Designing a minibinder against the FliG C-terminal domain

The target was a FliG C-terminal domain-containing protein from Pseudomonadota: KLAPLPENLVDVDDRSIQRLLQEVDSESLLIALKGAEQPLREKFLRNMSQRAADILRDDLANRGPVRLSQVENEQKAILLIVRRLAETGEMVIGSGEDTYV

The starting binder was a 92-residue miniprotein: MSKEIEEKIEKILEMLKYVNSSERWQIIWILDNVAKDPDADDEELVKVLEKAYKFVKKNKDKEIPGMDPEAQKKFIKELEELLKEAIKELKQ

Predicted structure:
């Protein structure tokens, strides 16, 4: 249960991830990514500038242990933002124009 | 945007890395994006620089690891002045 974010976020187009990154709470993302699998974590890091990615990697490495319940709460908070952005057309989840299902 | 402003913004971006806050990656990323976006106008850049200025003021007293208090004071003062100068120049 370490990837409660939508399972296909790894497959979401990069522009949509960038839009999400503009809206997320900075602390929420840090905690949520502590509980994410490596491919998803790298998806987010790839979608920010090298300067920002280096900082977030450092903060992730230096952040102490986090309770699983807190990780789950912060991941839920991010999912609500994903839902809102998808409803307004600012984010595309599972687009029919992509090759992925 | 002039080369002089570009250099000032690059210095600001490098200095922001040292402000001790979990918010720094997002401020840096947004400023990086807007500063490099050919479609962004000066007003949009000013808004992001003003956000960065508020971020610095909010966090100026948080201890920067490896920097003594007087060095931190000078560092923060320089960063604040660069931000104010960039904002002023762009509003001209």
């Amino acid at each position: 249960k370490l990837a409660p974010l939508p399972e296909n976020l790894v497959d979401v187009d990069d522009r949509s991830i960038q839009r999400l990154l503009q809206e997320v709470d900075s602390e929420s993302l840090l905690i949520a990514l502590k509980g994410a699998e490596q491919p998803l974590r790298e998806k987010f890091l790839r979608n920010m500038s090298q300067r920002a990615a280096d900082i977030l990697r450092d903060d992730l490495a230096n952040r102490g242990p986090v309770r699983l319940s807190q990780v789950e709460n912060e991941q839920k908070a991010i999912l609500l933002i994903v839902r809102r952005l998808a409803e307004t057309g600012e984010m595309v989840i599972g687009s029919g124009e992509d090759t992925y299902v | 945007m002039s080369k002089e402003i570009e250099e000032k913004i690059e210095k600001i971006l490098e200095m922001l890395k040292y402000v001790n806050s979990s918010e720094r990656w997002q401020i840096i990323w947004i400023l990086d994006n807007v500063a490099k976006d050919p479609d962004a106008d000066d007003e949009e850049l000013v808004k992001v620089l003003e956000k960065a200025y508020k971020f610095v003021k909010k966090n100026k007293d948080k201890e920067i690891p490896g920097m003594d208090p007087e060095a931190q004071k000078k560092f923060i003062k320089e960063l604040e002045e660069l931000l104010k100068e960039a904002i002023k120049e762009l509003k001209q």

The site combined a hydrophobic patch on the target (L21, V24, L29, M48, I55, L56) with the basic R51 and the acidic E27, D58 and D59. The starting binder laid its second helix across it, with W25 and W29 on the patch and Q26 hydrogen-bonded to the target's S26 and the backbone of L21 and V24. The binder's first helix ran past the target's R51.

None of these binders was made or assayed, so every structure and binding effect here is a prediction. Each variant was built on, and compared with, the best design up to that point, called the reference.

1. W29V was likely to be strongly detrimental to binding, relative to the starting design. The tryptophan, in the binder's second helix, had spread across the target's Q18, L21, Q22, M48, S49 and A52. With valine there, no reliable bound arrangement emerged. Valine is short, branches at its beta carbon and has no polar group, so it may have given up the ring's contacts without offering anything in return. The starting design remained the reference.

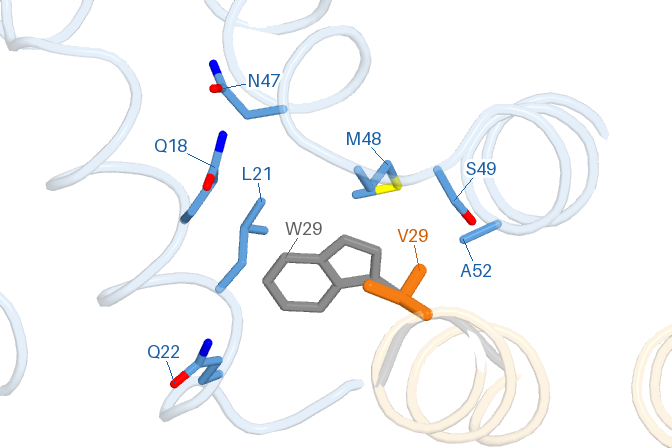
W29V laid onto the earlier design's pose near target L21, Q22, M48, S49 and A52, with the old side chain in gray, the new one in orange and target residues in blue. Dashes in these pictures mark polar contacts in a single prediction; the text follows the consensus of the predictions, so the two can differ.

2. As a result of W29I and M67K together, much predicted affinity was lost. The binder's M67 lay in a loop with no lasting target contact, whereas position 29 again exchanged its broad ring for a beta-branched hydrocarbon. The complex could not be modelled with confidence. The resemblance to W29V pointed to isoleucine as the cause, although the lysine's share was not separated. Neither replacement was kept.

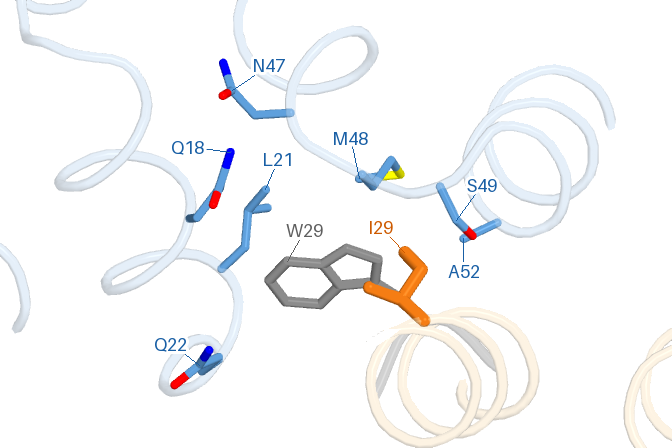
W29I laid onto the earlier design's pose, beside target L21, Q22, M48, S49 and A52.

3. With R24N introduced, the binder's predicted affinity fell sharply. From the second helix, R24 had rested against the target's I55 and formed salt bridges with D58 and D59. Asparagine is uncharged and much shorter, so it probably could not do either job. The variant had no dependable placement on the target and was dropped.

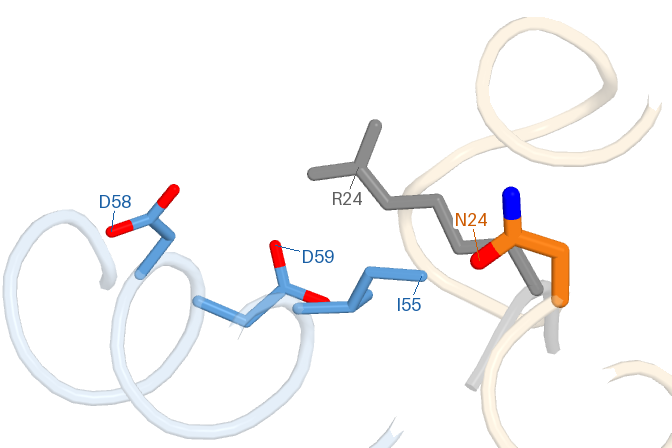
R24N with target I55, D58 and D59.

4. E23L was flagged as probably far looser than the reference. E23, near the start of the binder's second helix, had only grazed the target's S26, yet the leucine variant could not be docked convincingly. So marginal a contact did not explain so large a loss. The binder kept E23.

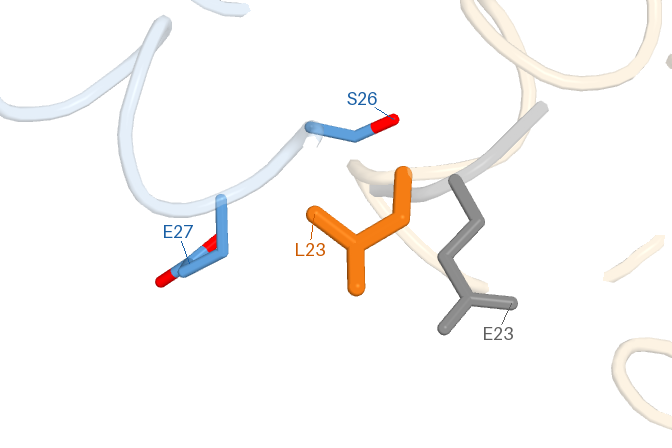
E23L next to target S26 and E27.

5. L13E was likely to be detrimental to binding. L13, in the binder's first helix, had leaned on the target's R51. The glutamate kept that contact and added a salt bridge. Elsewhere, the binder's W25 picked up the target's A52, while its K17 lost touch with R51. Since the binder's E10, E14 and D32 already paired with this arginine, another acid may have crowded them and been worth less than a nonpolar neighbor. The reference was unchanged.

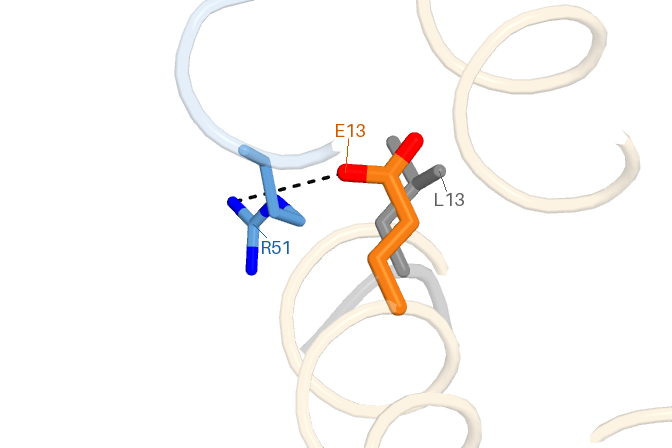
L13E beside target R51.

6. As a result of I28T, predicted affinity was gained. In the binder's second helix, isoleucine had touched only the target's R51, whereas threonine touched both R51 and I55. The binder's K17 again lost its contact with R51, so that loss did not in itself mark a weaker design. The smaller side chain may have let the helix settle closer to the target, though no hydrogen bond to the target appeared from its hydroxyl. This variant became the reference.

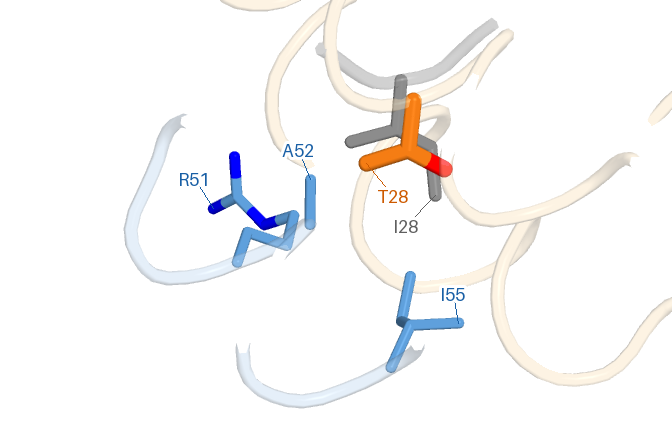
I28T among target R51, A52 and I55.

7. With E10R and S22D introduced, predicted affinity fell. In the binder's first helix, E10 gave up its salt bridge to the target's R51, and the arginine found no steady partner. S22, in the loop before the second helix, had touched and hydrogen-bonded to the target's E27. Aspartate instead met L30 and formed a salt bridge with R63, but it also sat close to the like charges of E27 and D59. That repulsion may have outweighed the new pairing and the easing of another, between the binder's K36 and R51. Either replacement could have contributed, and both were discarded.

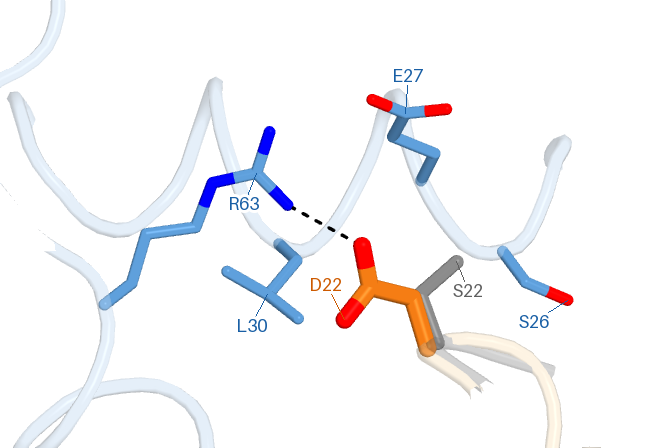
S22D with target S26, E27, L30 and R63.

8. The pair L13Q and S22M was flagged as probably much looser than the reference. It replaced the binder's leucine against the target's R51 with a polar amide, and the serine bonded to the target's E27 with a long nonpolar chain. No trustworthy complex resulted. Glutamine may have been a poor substitute against the arginine's hydrocarbon stem, or methionine too long for its place, but their effects could not be told apart. Neither was carried forward.

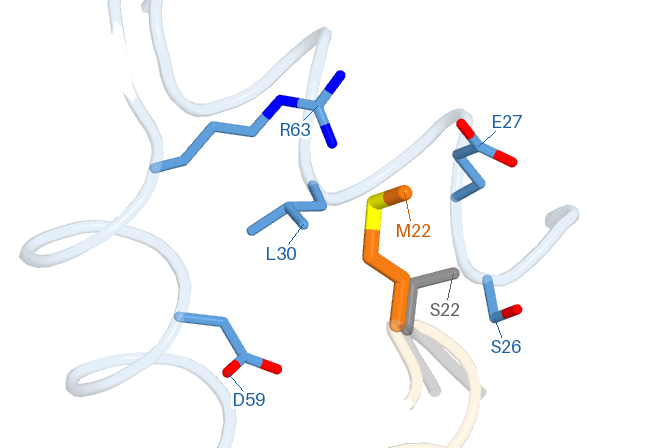
S22M near target E27, L30, D59 and R63.

9. E10K was likely to be neutral for binding. The charge reversal removed a salt bridge to the target's R51, and the lysine made no persistent contact. That bridge therefore seemed dispensable, perhaps because the binder's E14 and D32 still paired with the arginine. It also suggested that S22D had been the more costly half of variant 7, although arginine at position 10 was never tried alone. The reference kept E10.

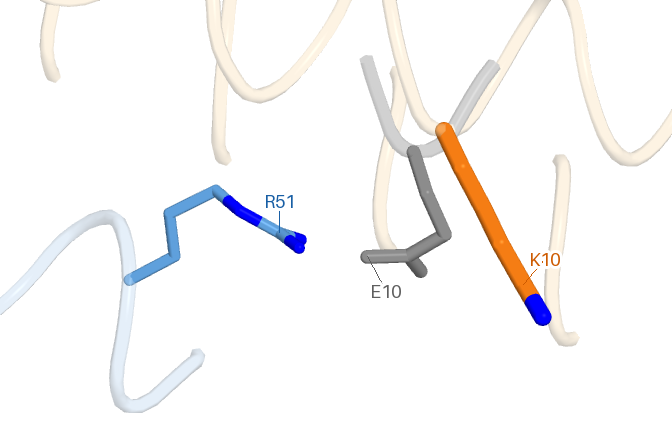
E10K and target R51.

10. As a result of R24D, predicted affinity was lost by a wide margin. In the reference, the binder's R24 lay along the target's I55 and paired with D59. Aspartate would bring a negative charge toward that acidic stretch, with little hydrocarbon to cover I55. This plausibly explained why no credible bound structure was found. R24 stayed.

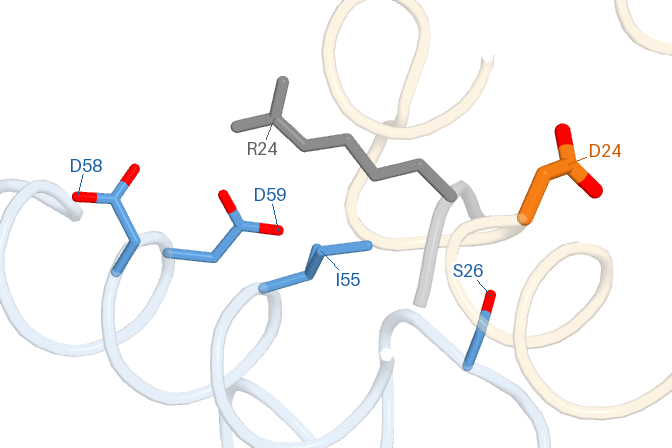
R24D laid onto the earlier design's pose, near target I55, D58 and D59.

11. With E23Y introduced, predicted affinity fell. Where the binder's glutamate had merely brushed the target's S26, tyrosine pressed against D25 and S26 and hydrogen-bonded to D25. Meanwhile, the binder's W29 lost its contact with the target's Q18. The added contacts did not account for the decline, but together with E23L the result suggested that this position preferred its charged residue to a more hydrophobic one. The tyrosine was not kept.

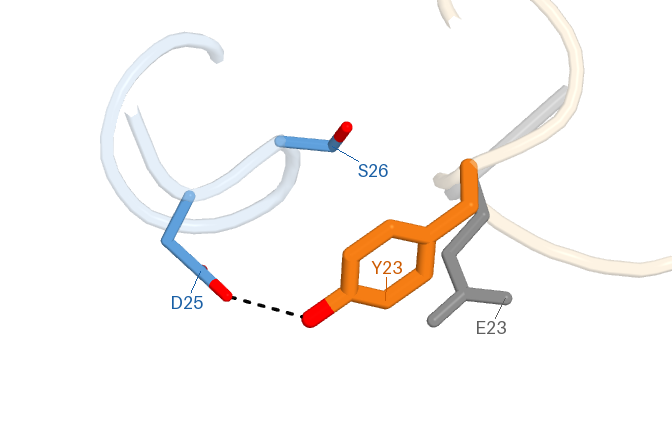
E23Y with target D25 and S26.

12. L13E, now on the design carrying T28, was flagged as probably far looser than the reference. The binder again lost its leucine against the target's R51, and this time no reliable complex formed. The direction matched variant 5, reinforcing the case for leucine. The contacts did not show why the penalty was greater here. L13 was retained.

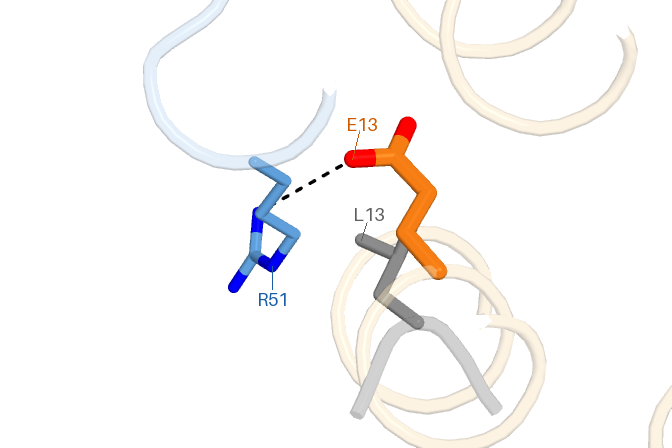
L13E in the T28 design, beside target R51.

13. E23I and R24F together were likely to be highly detrimental to binding. The binder lost its light touch on the target's S26 and its salt bridge to D59, and its position on the target became uncertain. Phenylalanine might cover the target's I55 but cannot pair with an acid. Both positions had already fared poorly when changed alone, so either replacement might have sufficed. The reference stood.

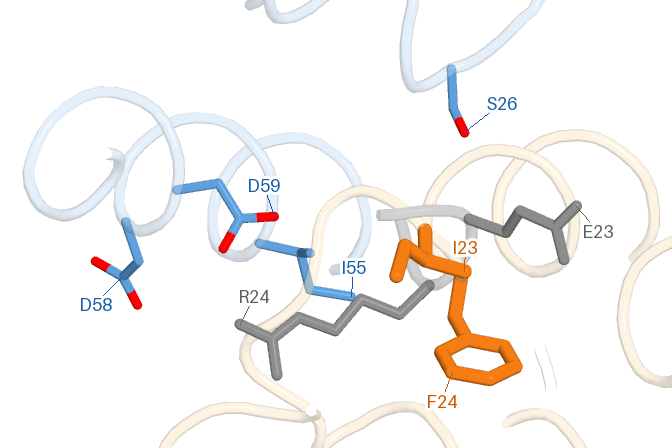
E23I and R24F near target S26, I55, D58 and D59.

14. As a result of S22V, predicted affinity was gained. Valine at this loop position of the binder gave up the hydrogen bond to the target's E27 but still rested against that residue. An exposed hydrogen bond competes with water and can be worth little, so a compact nonpolar contact may have served better. Valine also avoided the charge of aspartate and the length of methionine, both tried here in weaker double variants. V22 joined T28 in the reference.

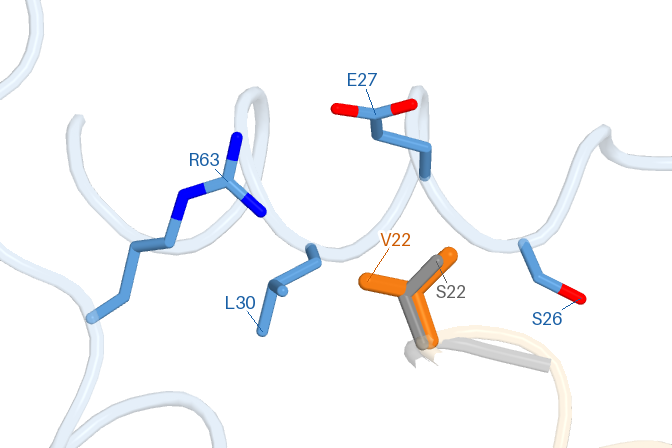
S22V with target S26, E27, L30 and R63.

15. With L13F and D32G introduced, predicted affinity fell steeply. In the binder's second helix, D32 had touched and hydrogen-bonded to the target's S49 and formed a salt bridge with R51. Glycine can make none of these side-chain contacts and tends to destabilize helices, while phenylalanine put a bulky ring where L13 had met R51. The complex was not confidently resolved, and either change could have been responsible. Both were dropped.

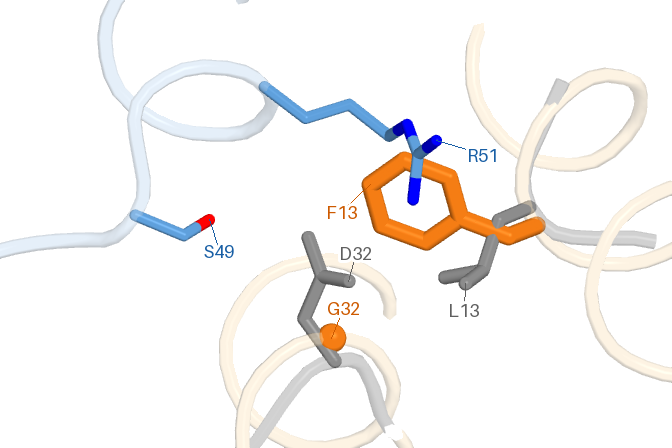
D32G and L13F laid onto the earlier design's pose, beside target S49 and R51.

16. The pair E14D and D32E was flagged as probably tighter than the reference. Both binder positions kept their charge and their salt bridges to the target's R51. The longer E32 also preserved the hydrogen bond to the target's S49 and now lay against R51. Shortening one acid and lengthening the other may have fitted them better around the arginine, but neither was tried alone. Both entered the reference.

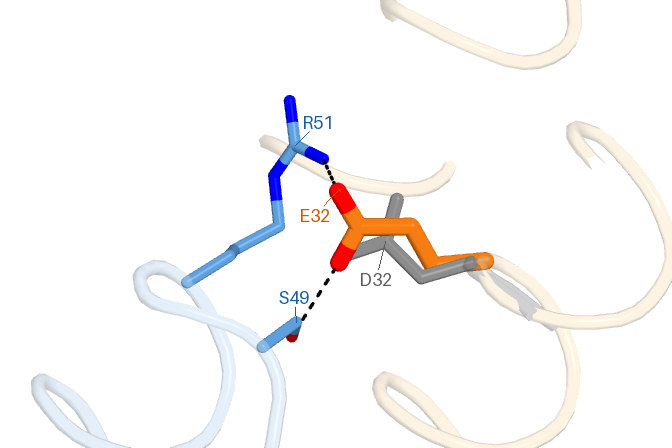
D32E with target S49 and R51.

17. R24E was likely to be very detrimental to binding. It removed the binder arginine that spanned the target's I55 and D59, and left no convincing docked structure. Glutamate reaches farther than aspartate but did not rescue the complex. Every replacement here had removed the positive charge and fared badly, suggesting that the pairing with D59 mattered. The reference kept R24.

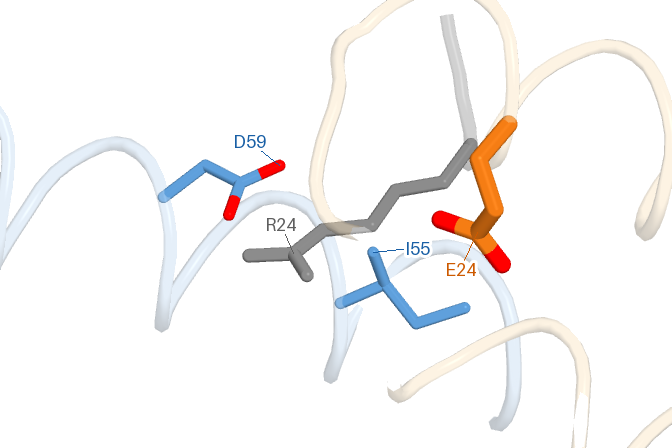
R24E laid onto the earlier design's pose, near target I55 and D59.

18. As a result of W29N, predicted affinity was gained. The binder's tryptophan had covered the target's L21, Q22, M48, S49 and A52. Asparagine let go of L21 and Q22, stayed against M48 and A52, and hydrogen-bonded to the backbone of S49. Other binder residues gained contacts: V22 reached the target's L30, T28 reached A52, and W25 hydrogen-bonded to the backbone of S26. Removing the ring may have let the helix seat more closely, with the amide supplying an anchor that valine and isoleucine could not, although those two were tried in the starting design. This variant became the reference.

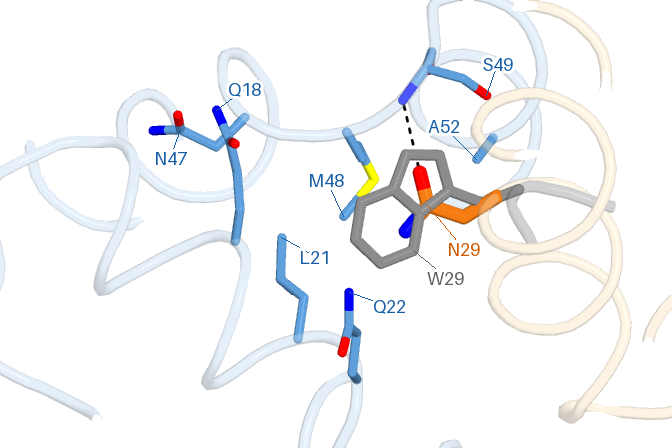
W29N among target L21, Q22, M48, S49 and A52.

19. With K17A and N29K introduced, predicted affinity fell markedly. Alanine shortened the first-helix lysine that had rested on the target's I55. At position 29, a long, charged chain replaced the amide bonded to the target's S49 backbone, and it may have fitted poorly beside the nonpolar M48 and A52. No dependable complex remained, and the loss could not be assigned to either replacement. Neither was kept.

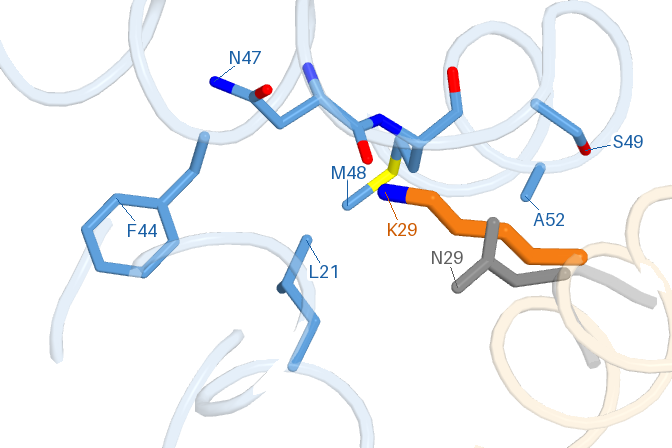
N29K laid onto the earlier design's pose, near target L21, M48, S49 and A52.

The best design overall was variant 18, which carried E14D, S22V, I28T, W29N and D32E. It had a confidently modelled interface and was predicted to bind far better than the starting design.

Its sequence was: MSKEIEEKIEKILDMLKYVNSVERWQITNILENVAKDPDADDEELVKVLEKAYKFVKKNKDKEIPGMDPEAQKKFIKELEELLKEAIKELKQ

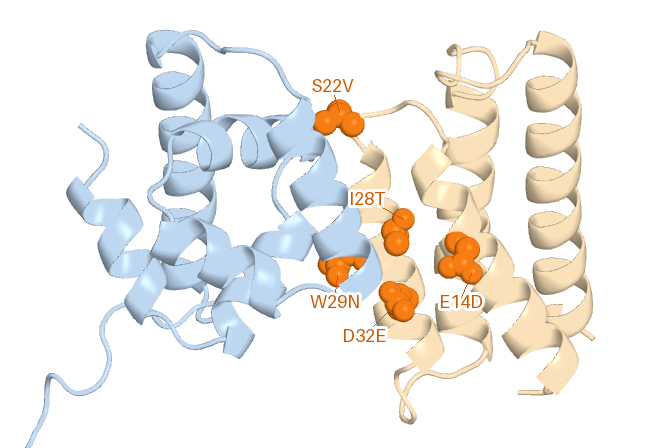
The final complex, with the target in pale blue, the binder in pale orange and the side chains that differ from the start as orange spheres.

The predictions favored a binder whose second helix sat closely across the target's hydrophobic patch. The binder's W25 filled that patch and Q26 bonded to its edge, though neither was varied. Around them, the preferred residues were a compact valine at 22 against the target's E27 and L30, a small threonine at 28 against R51, A52 and I55, and an asparagine at 29 bonded to the S49 backbone. Position 24 called for arginine, with its long stem on the target's I55 and its charge at D59. The target's R51 was best met by leucine at 13 and the acidic pair D14 and E32, while the charge at 10 mattered little.

The predictions argued against removing the binder's R24, adding an acid at 13, making 23 more hydrophobic, or placing a beta-branched hydrocarbon at 29. Aspartate or methionine at 22, glycine at 32, lysine at 29 and alanine at 17 were also suspect, but appeared only in double variants. Extra salt bridges and hydrogen bonds did not reliably improve predicted binding, and how well a side chain fitted its surroundings seemed the better guide.